# Minibinder design against ribosomal-protein-alanine N-acetyltransferase

The chosen site on ribosomal-protein-alanine N-acetyltransferase posed a problem of mixed chemistry. Aliphatic and aromatic side chains lay among lysines and arginines, so a binder had to cover greasy surface while leaving charged groups either solvated or paired. No measured binding data enter this account; every structure and every effect was computed.

Target sequence: MIRRCTEEDIPQVAEIENLSFSRPYPAFVFKKYLRARFLVHEEEGKITGYIIGVKMGSKGIIISLAVHPEYRGKGHGKKLIEELVRIMDAGIIELQVRRSNTEALKFYQSVGFERKGILPAYYGDGEDAVVMFMKKG

Starting binder, a 72-residue design with four helices: MTEEEFYELMKKLDALIDEFEASGNNDEELEEKVREIMKKLIGSPLAAVIISKMSKEELKEALKDFREQFFA

This is the structural model for those sequences.
């Protein structure tokens, strides 16, 4: 089941972030997005994944997407994106991916994103970001 | 950014949006301050590029969304 994130979900969301990234967001960062397009995938009381989107007029941005390691490969990330796209109500949705992260690039392409361009030296270690987008309609 | 810094920036932006709207969305100094704080609050370089490229009309719509999403 996909629904809006609540404050009570933040501990489980933060756990997924800690398991998924080397530099996870602190808990207050999740709190600041609660009124944005912040969705969780829930299965039998367990949060299995989350997505955070921000709408800025005709454009939207995916800030973060992660699926709990035990639930990967089950389509939860695709479902989260599909629901986010539906509720974002934006003409274009953008995100960035590390240029070296070929698995993420393939994933986003499989769900309808296309490569837009490069942001040079986007990450702290000097790696470029690939900007990807999905055009609605 | 700390939680306290984030909260102070939110309060500052909320007040600036009120001033900007009161000016009829035509005060260029207020517009620049608004864009700068929006970029700091999101903390995404991709978002910063998008915000910098917005027309005045796009900014007006984005500010409505921003208030809904961050200020309640």
């Amino acid at each position: 089941m996909i629904r809006r994130c609540t404050e009570e979900d933040i501990p489980q969301v933060a756990e997924i972030e800690n398991l998924s990234f080397s530099r996870p967001y602190p808990a207050f960062v999740f709190k600041k997005y609660l009124r944005a397009r912040f969705l969780v995938h829930e299965e039998e009381g367990k949060i299995t994944g989350y997505i955070i989107g921000v709408k800025m007029g005709s454009k939207g941005i995916i800030i973060s997407l992660a699926v709990h390691p035990e639930y990967r490969g089950k389509g939860h990330g695709k479902k989260l994106i599909e629901e986010l796209v539906r509720i974002m109500d934006a003409g274009i949705i953008e995100l960035q991916v590390r240029r070296s992260n070929t698995e993420a690039l393939k994933f986003y392409q499989s769900v309808g994103f296309e490569r837009k361009g490069i942001l040079p030296a986007y990450y702290g270690d000097g790696e470029d970001a690939v900007v990807m987008f999905m055009k609605k309609g | 950014m700390t939680e306290e810094e984030f909260y102070e920036l939110m309060k500052k932006l909320d007040a600036l949006i009120d001033e900007f709207e009161a000016s009829g969305n035509n005060d260029e100094e207020l517009e620049e301050k608004v864009r700068e704080i929006m970029k700091k609050l999101i903390g995404s370089p991709l978002a910063a590029v998008i915000i910098s490229k917005m027309s005045k009309e796009e900014l007006k719509e984005a500010l409505k969304d921003f208030r809904e999403q961050f200020f309640a």

Each variant was built on the incumbent, the best design up to that point, and compared with it. All edits were made in the binder, and target residues are identified as such.

## Helices 3 and 4 and the target's strands

Pro45→Gln + Ala62→Gly gave weaker predicted binding than the incumbent. In helix 3, glutamine still lay against target Tyr122, as proline had. In helix 4, Ala62 had rested on target Met56, whereas glycine only grazed it and target Gly57; binder Ile50 also lost hold of that methionine. Removing a methyl group and loosening the helix could explain the decline, although the edits were not separated.

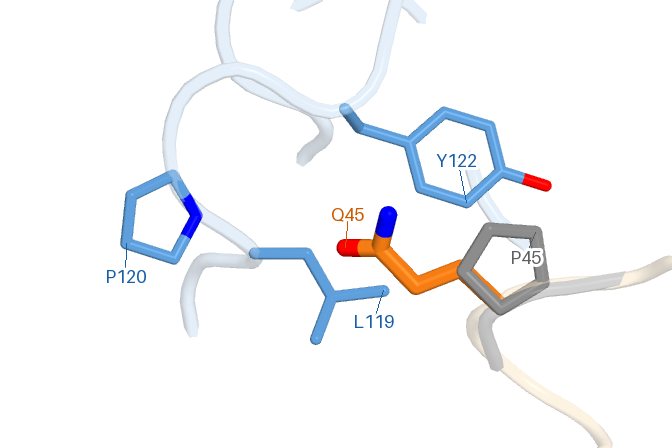
Pro45→Gln is shown near target Leu119, Pro120 and Tyr122, with the old side chain gray, the new one orange and target residues blue. Throughout, dashed lines are the polar contacts of just the one model drawn; the text goes by what most predictions agree on, which may be fewer bonds.

When edited by Glu3→Ala + Phe70→Leu, the binder was predicted to bind less strongly. Ala3 in helix 1 kept the contact with target Phe28, but binder Phe6 lost its own contact with that ring. In helix 4, Phe70 had covered target Tyr33 and Val54, while leucine merely brushed target Lys32 and Arg35. Either end of the binder could have contributed.

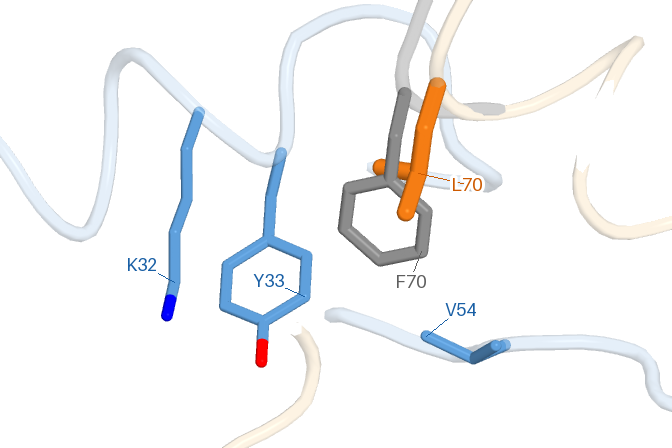
Phe70→Leu is shown with target Lys32, Tyr33 and Val54.

Modelled engagement of the target by the Phe70→Met variant waned. Methionine found no lasting partner in place of target Tyr33 and Val54. This single edit suggested that hydrophobicity alone was insufficient here, and that the patch suited a broad, rigid ring better than a flexible chain.

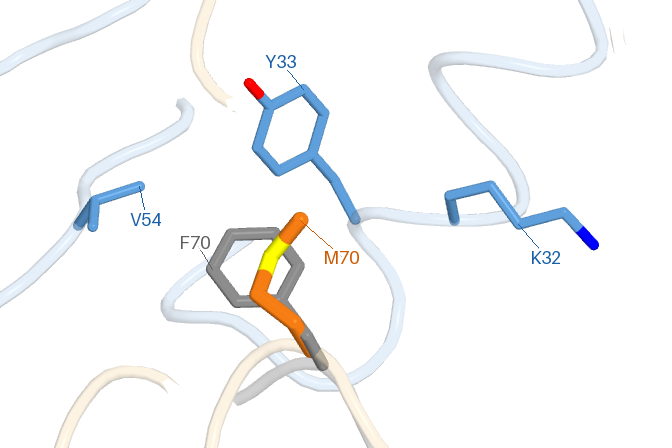
Phe70→Met is shown beside target Lys32, Tyr33 and Val54.

Leu46→Pro + Asp65→Glu was predicted to render the binder far less potent at binding. The variant could not be placed reliably, so its new contacts were unknown. Leu46 in helix 3 had nestled among target Glu94, Leu95, Leu119 and Val131. Asp65 in helix 4 had lain along target Lys55 and hydrogen-bonded to the backbone of target Gly57. Proline may have left a hollow, and the longer glutamate may have overshot that bond.

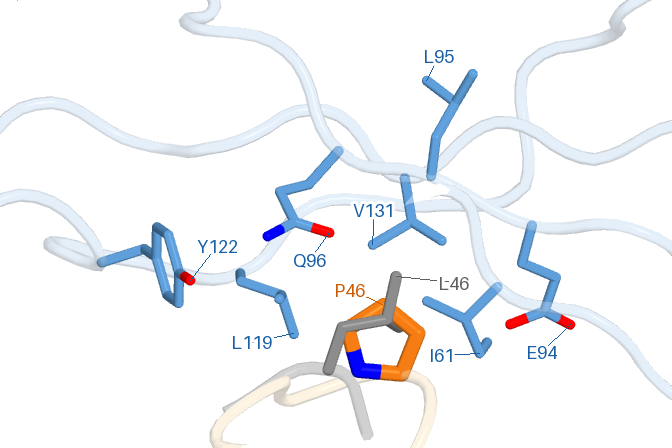
Leu46→Pro is shown among target Ile61, Glu94, Leu95, Gln96, Leu119, Tyr122 and Val131.

With Ala62→Leu + Phe70→Leu, predicted binding deteriorated sharply, and no dependable bound arrangement emerged. Leu70 had appeared earlier in a variant with a milder loss, which cast suspicion on Leu62. A bulky side chain might not fit where alanine met target Met56, but that edit was never tested alone.

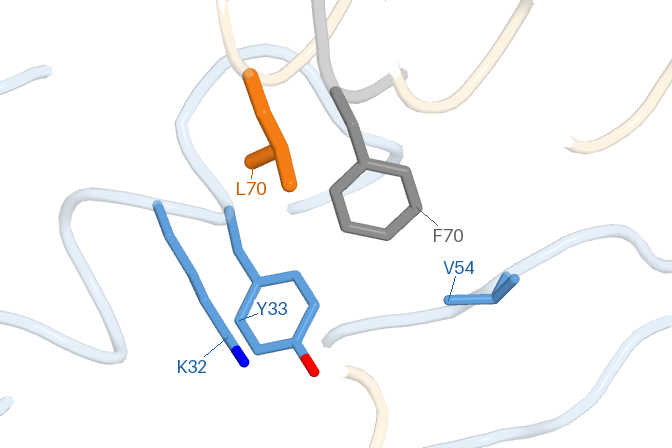
Phe70→Leu is shown next to target Lys32, Tyr33 and Val54.

For the binder carrying Ile50→His + Asp65→Ile, computed association was heavily disfavored relative to the incumbent. Its position on the target was uncertain. Ile50 in helix 3 had covered target Met56 and Ile61, a nonpolar surface probably ill suited to histidine. Isoleucine at 65, meanwhile, had no side-chain oxygen with which to bond to the target backbone.

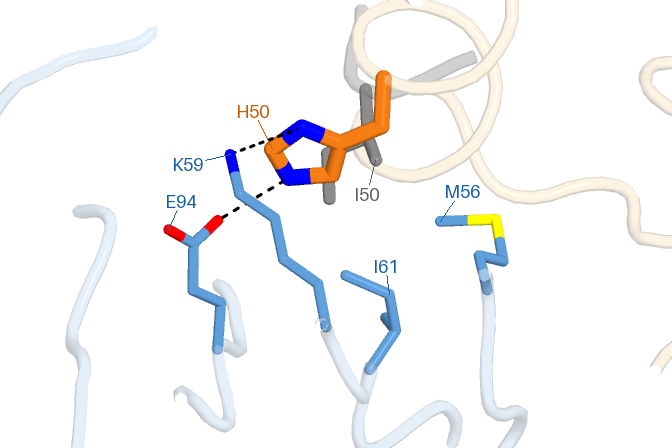
Ile50→His is shown with target Met56, Lys59, Ile61 and Glu94.

## Helix 1 and the flanks of helix 3

Phe6→Trp + Pro45→Ile was roughly equivalent to the incumbent in predicted binding, so the starting design stayed in place. Phe6 in helix 1 had touched target Phe28 and Lys32; tryptophan kept only the lysine. Ile45 took over proline's contact with target Tyr122. Elsewhere, binder Ile42 reached target Val54 and binder Ile50 reached target Lys59, so gains and losses may have cancelled.

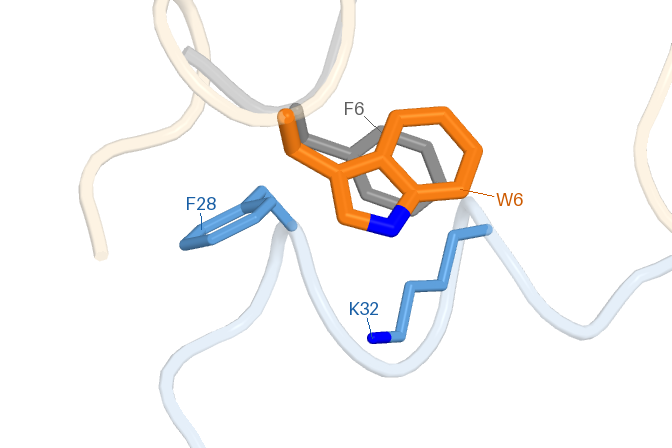
Phe6→Trp is shown beside target Phe28 and Lys32.

With the edit Met54→Leu, the binder was expected to bind more strongly. This residue, in the loop after helix 3, exchanged its contact with target Met56 for one with target Lys59, whose long aliphatic stem can support a hydrophobic neighbor. Binder Ile50 also reached that lysine, while binder Leu46 gained target Ile61 and a backbone hydrogen bond to target Tyr122. The branched side chain apparently helped helix 3 settle along its length. This variant became the incumbent.

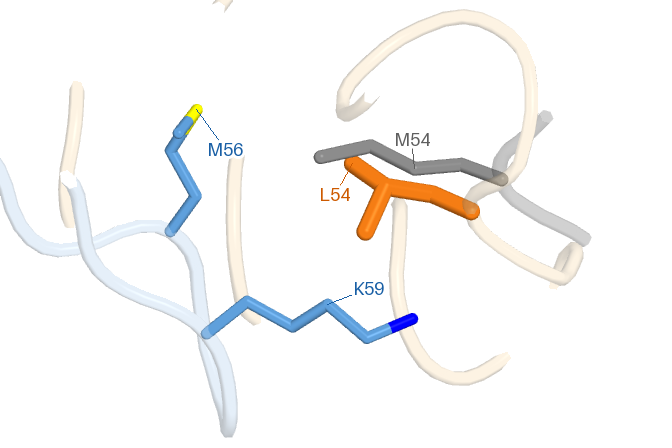
Met54→Leu is shown between target Met56 and Lys59.

Predicted engagement by the Ser44→Asn variant persisted essentially unchanged. Serine, in the loop before helix 3, had only skimmed target Ile61, Gln96 and Tyr122. Asparagine leaned on target Ile63 and hydrogen-bonded to target Tyr122. The cost of stripping water from its amide may have offset those contacts, and the edit was not kept.

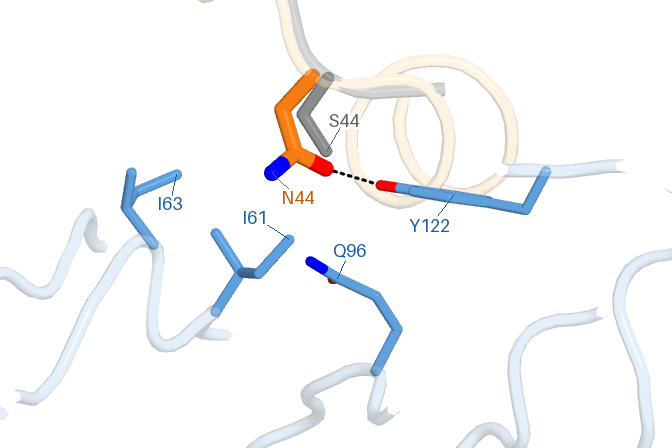
Ser44→Asn is shown among target Ile61, Ile63, Gln96 and Tyr122.

Met10→Ala left the binder about equally potent in predicted binding. Neither side chain at this helix 1 position made sustained contact with the target, consistent with the neutral result. Binder Ile50 lost its contact with target Ile61 at no evident cost. The incumbent was retained.

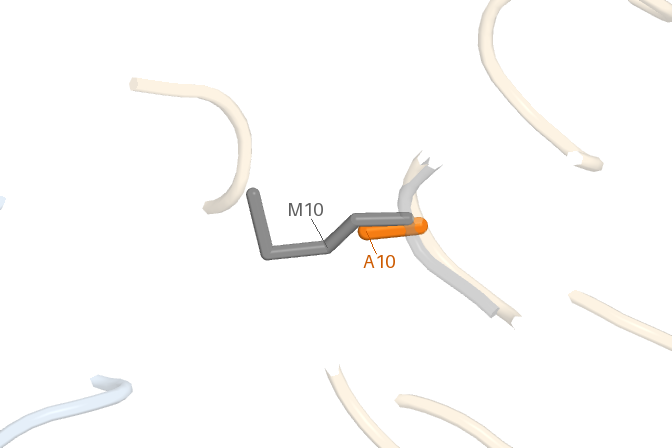
Met10→Ala is shown, with no target residue near enough to draw.

## Helices 2 and 3 and their surroundings

For Leu46→Ile + Ala62→Gln, modelled binding deteriorated greatly, leaving no trustworthy complex to inspect. Isoleucine preserved the volume of Leu46 but branched closer to the backbone, which could spoil the fit among target Ile61, Leu95, Leu119 and Val131. Glutamine also added bulk opposite target Met56. Either edit could have been responsible.

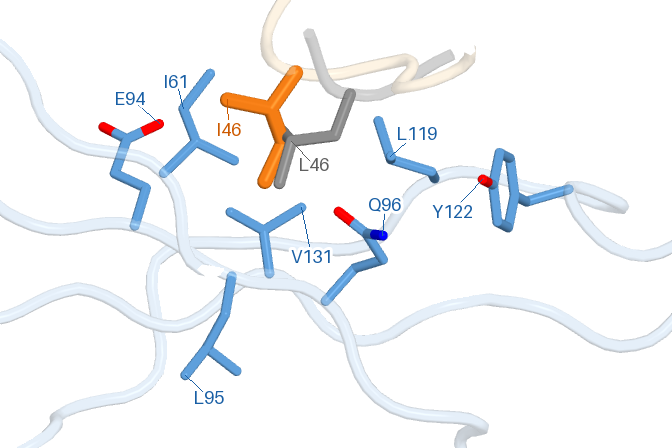
Leu46→Ile is shown among target Ile61, Glu94, Leu95, Gln96, Leu119, Tyr122 and Val131.

For the Thr2→Val + Leu46→Asp binder, predicted association was strongly disfavored, and its docking was unresolved. Thr2, near the N-terminus, had made only glancing contact with target Phe28. Aspartate at 46 seemed the likelier cause, since it would put a negative charge into a largely hydrophobic pocket beside target Glu94.

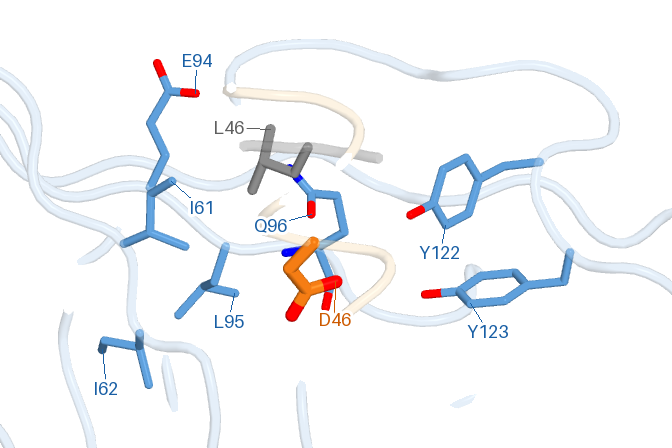
Leu46→Asp is shown with target Ile61, Ile62, Glu94, Leu95, Gln96, Tyr122 and Tyr123.

Leu41→Ile + Lys53→Ser gave stronger predicted binding than the incumbent. Position 41 in helix 2 kept its backbone hydrogen bond to target Lys32. Lys53 in helix 3 had lacked a stable target partner, whereas serine hydrogen-bonded to target Lys59, and binder Met1 newly rested against target Lys32. Replacing a positive charge with a hydroxyl near a target lysine plausibly helped, though neither edit was isolated. Both were carried forward.

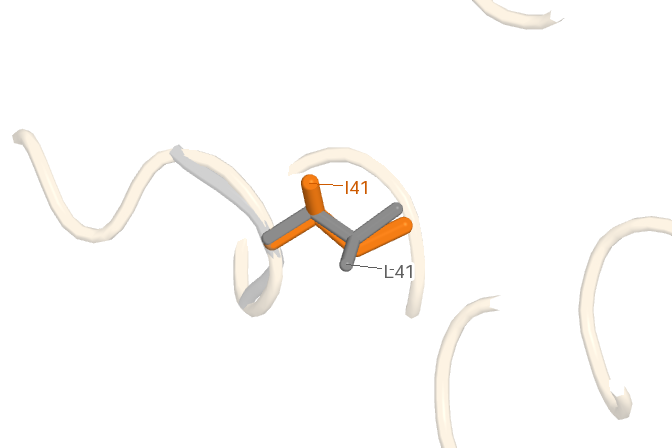
Leu41→Ile is shown, with no target residue within drawing range.

Edited by Asn25→Gly + Glu28→Asp, the binder was predicted to bind just about as strongly. Position 25, in the loop before helix 2, and position 28, within that helix, stayed clear of the target before and after. A backbone hydrogen bond between binder Glu68 and target Arg35 disappeared without apparent penalty. Neither edit was adopted.

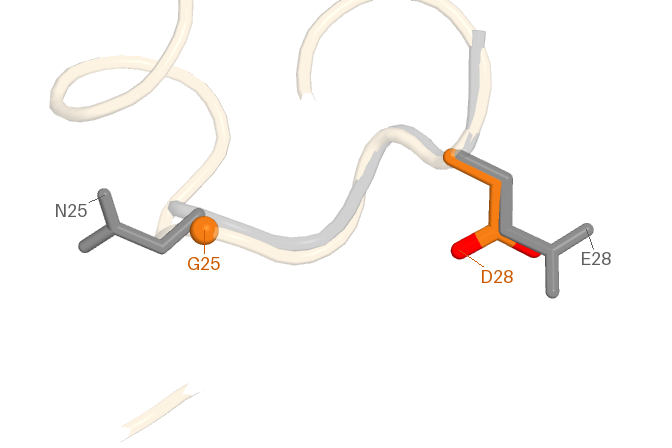
Asn25→Gly + Glu28→Asp is shown, with no target residue close enough to include.

## The rim of the interface

Computed engagement by the Glu3→Asp + Asp65→His variant waned severely, and no credible placement was found. In the incumbent, Glu3 lay against target Phe28 and formed a salt bridge with target Lys31, which the shorter aspartate might not reach. Histidine replaced the compact carboxylate that had bonded to the backbone of target Gly57. Every replacement of Asp65 had now accompanied a large loss, though always with a second edit.

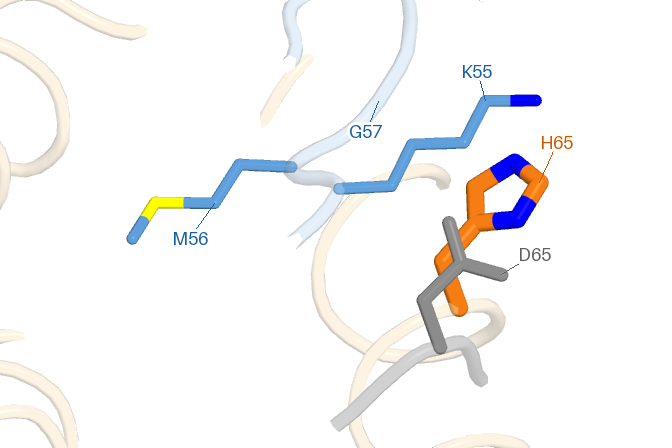
Asp65→His is shown beside target Lys55, Met56 and Gly57.

Ser44→Asn + Phe71→Leu was expected to leave binding potency about equal to the incumbent's, and was not kept. Ser44 by now hydrogen-bonded to target Tyr122; asparagine traded that for contact with target Ile63. In the C-terminal tail, position 71 lost its backbone hydrogen bond to target Arg35, as did binder Glu68, and binder Phe66 left target Met56. Binder Ile42 gained a backbone bond to target Lys32, perhaps compensating in part.

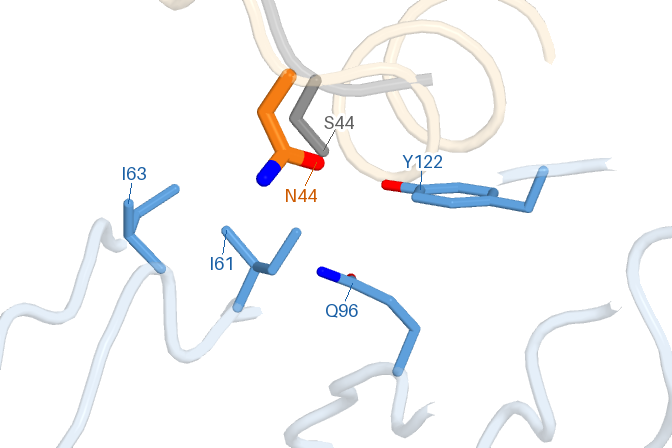
Ser44→Asn is shown near target Ile61, Ile63, Gln96 and Tyr122.

With Met10→Ala + Asp14→Glu, predicted binding improved. Neither helix 1 position held a steady grip on the target before or after, yet binder Glu68 gained a salt bridge with target Arg37 and binder Gln69 came against target Arg35. Met10→Ala alone had been neutral on an earlier incumbent, which pointed to Glu14 or the combination. Glutamate favors helices more than aspartate does, but the contacts did not explain this distant effect. The variant became the incumbent.

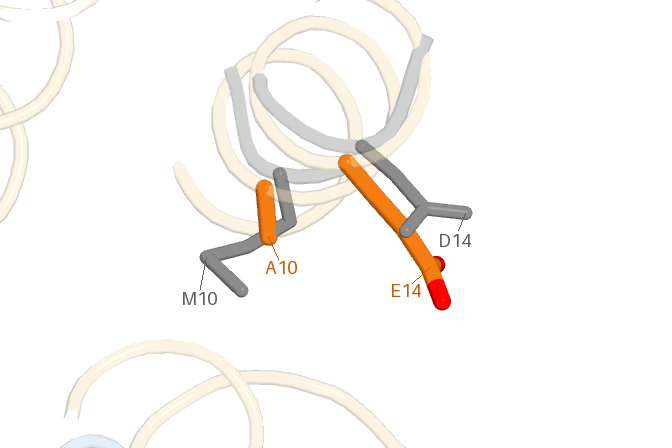
Met10→Ala + Asp14→Glu is shown, with no target residue near enough to appear.

For the binder carrying Ile42→Asn + Phe71→Trp, modelled association was greatly disfavored. Asn42 in helix 2 kept the backbone hydrogen bond to target Tyr33 and added one to target Lys32, which binder Phe70 also reached. Trp71, however, only grazed target Arg35, to which Phe71 had made a backbone bond. Binder Ser44 lost its bond to target Tyr122, and binder Leu46 slipped off target Leu119 and Tyr122. The new contacts apparently could not make up for this loosening of helix 3, and the incumbent stood.

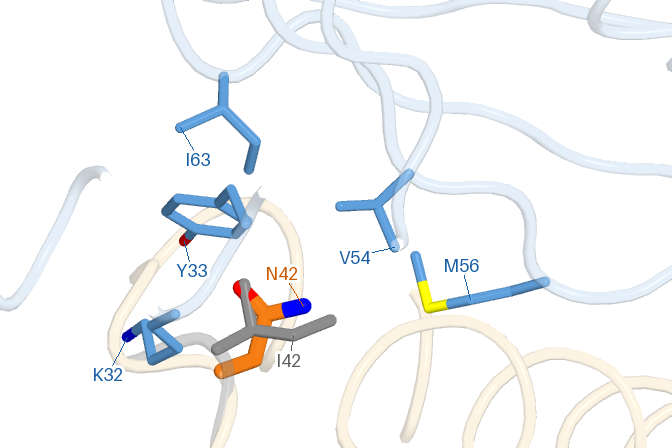
Ile42→Asn is shown with target Lys32, Tyr33, Val54, Met56 and Ile63.

## What this target wanted from a binder

The best design carried Met10→Ala + Asp14→Glu + Leu41→Ile + Lys53→Ser + Met54→Leu. Its predicted binding was far better than that of the start, and its interface was modelled with confidence.

Final binder: MTEEEFYELAKKLEALIDEFEASGNNDEELEEKVREIMKKIIGSPLAAVIISSLSKEELKEALKDFREQFFA

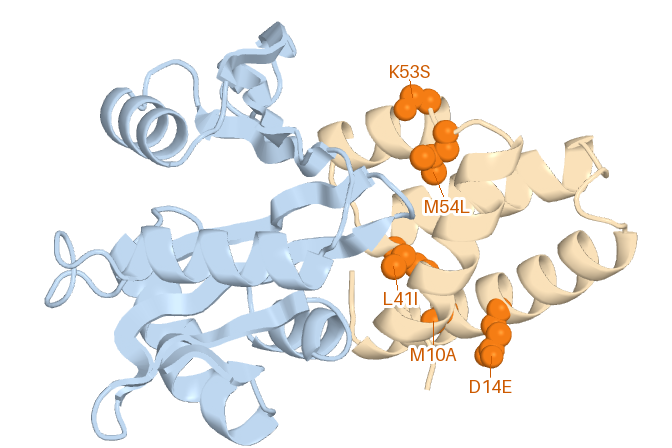
The whole final complex is shown with the target pale blue, the binder pale orange and the side chains that differ from the start as orange spheres.

The predictions favored a hydrophobic center: leucine at binder position 46 in the pocket around target Leu95, Leu119 and Val131, isoleucines at 50 and 51 and a small alanine at 62 against target Met56, and phenylalanine at 70 over target Tyr33 and Val54. Leucine was preferred to methionine at 54. Only positions 54 and 70 among these were tested alone.

Around that center, the favored design paired the target's polar groups. Binder Asp65 bonded to the backbone of target Gly57, Ser53 to target Lys59 and Ser44 to target Tyr122. Binder Glu3 met target Lys31, binder Glu68 and Gln69 engaged target Arg37, and the end of helix 2 offered backbone bonds to target Lys32 and Tyr33.

The predictions argued against losing the ring at 70 and, on the evidence of paired edits, against replacing Leu46 or Asp65, departing from alanine at 62, or putting polar side chains at 42 or 50. They favored preserving the seating of helix 3 over simply adding hydrogen bonds.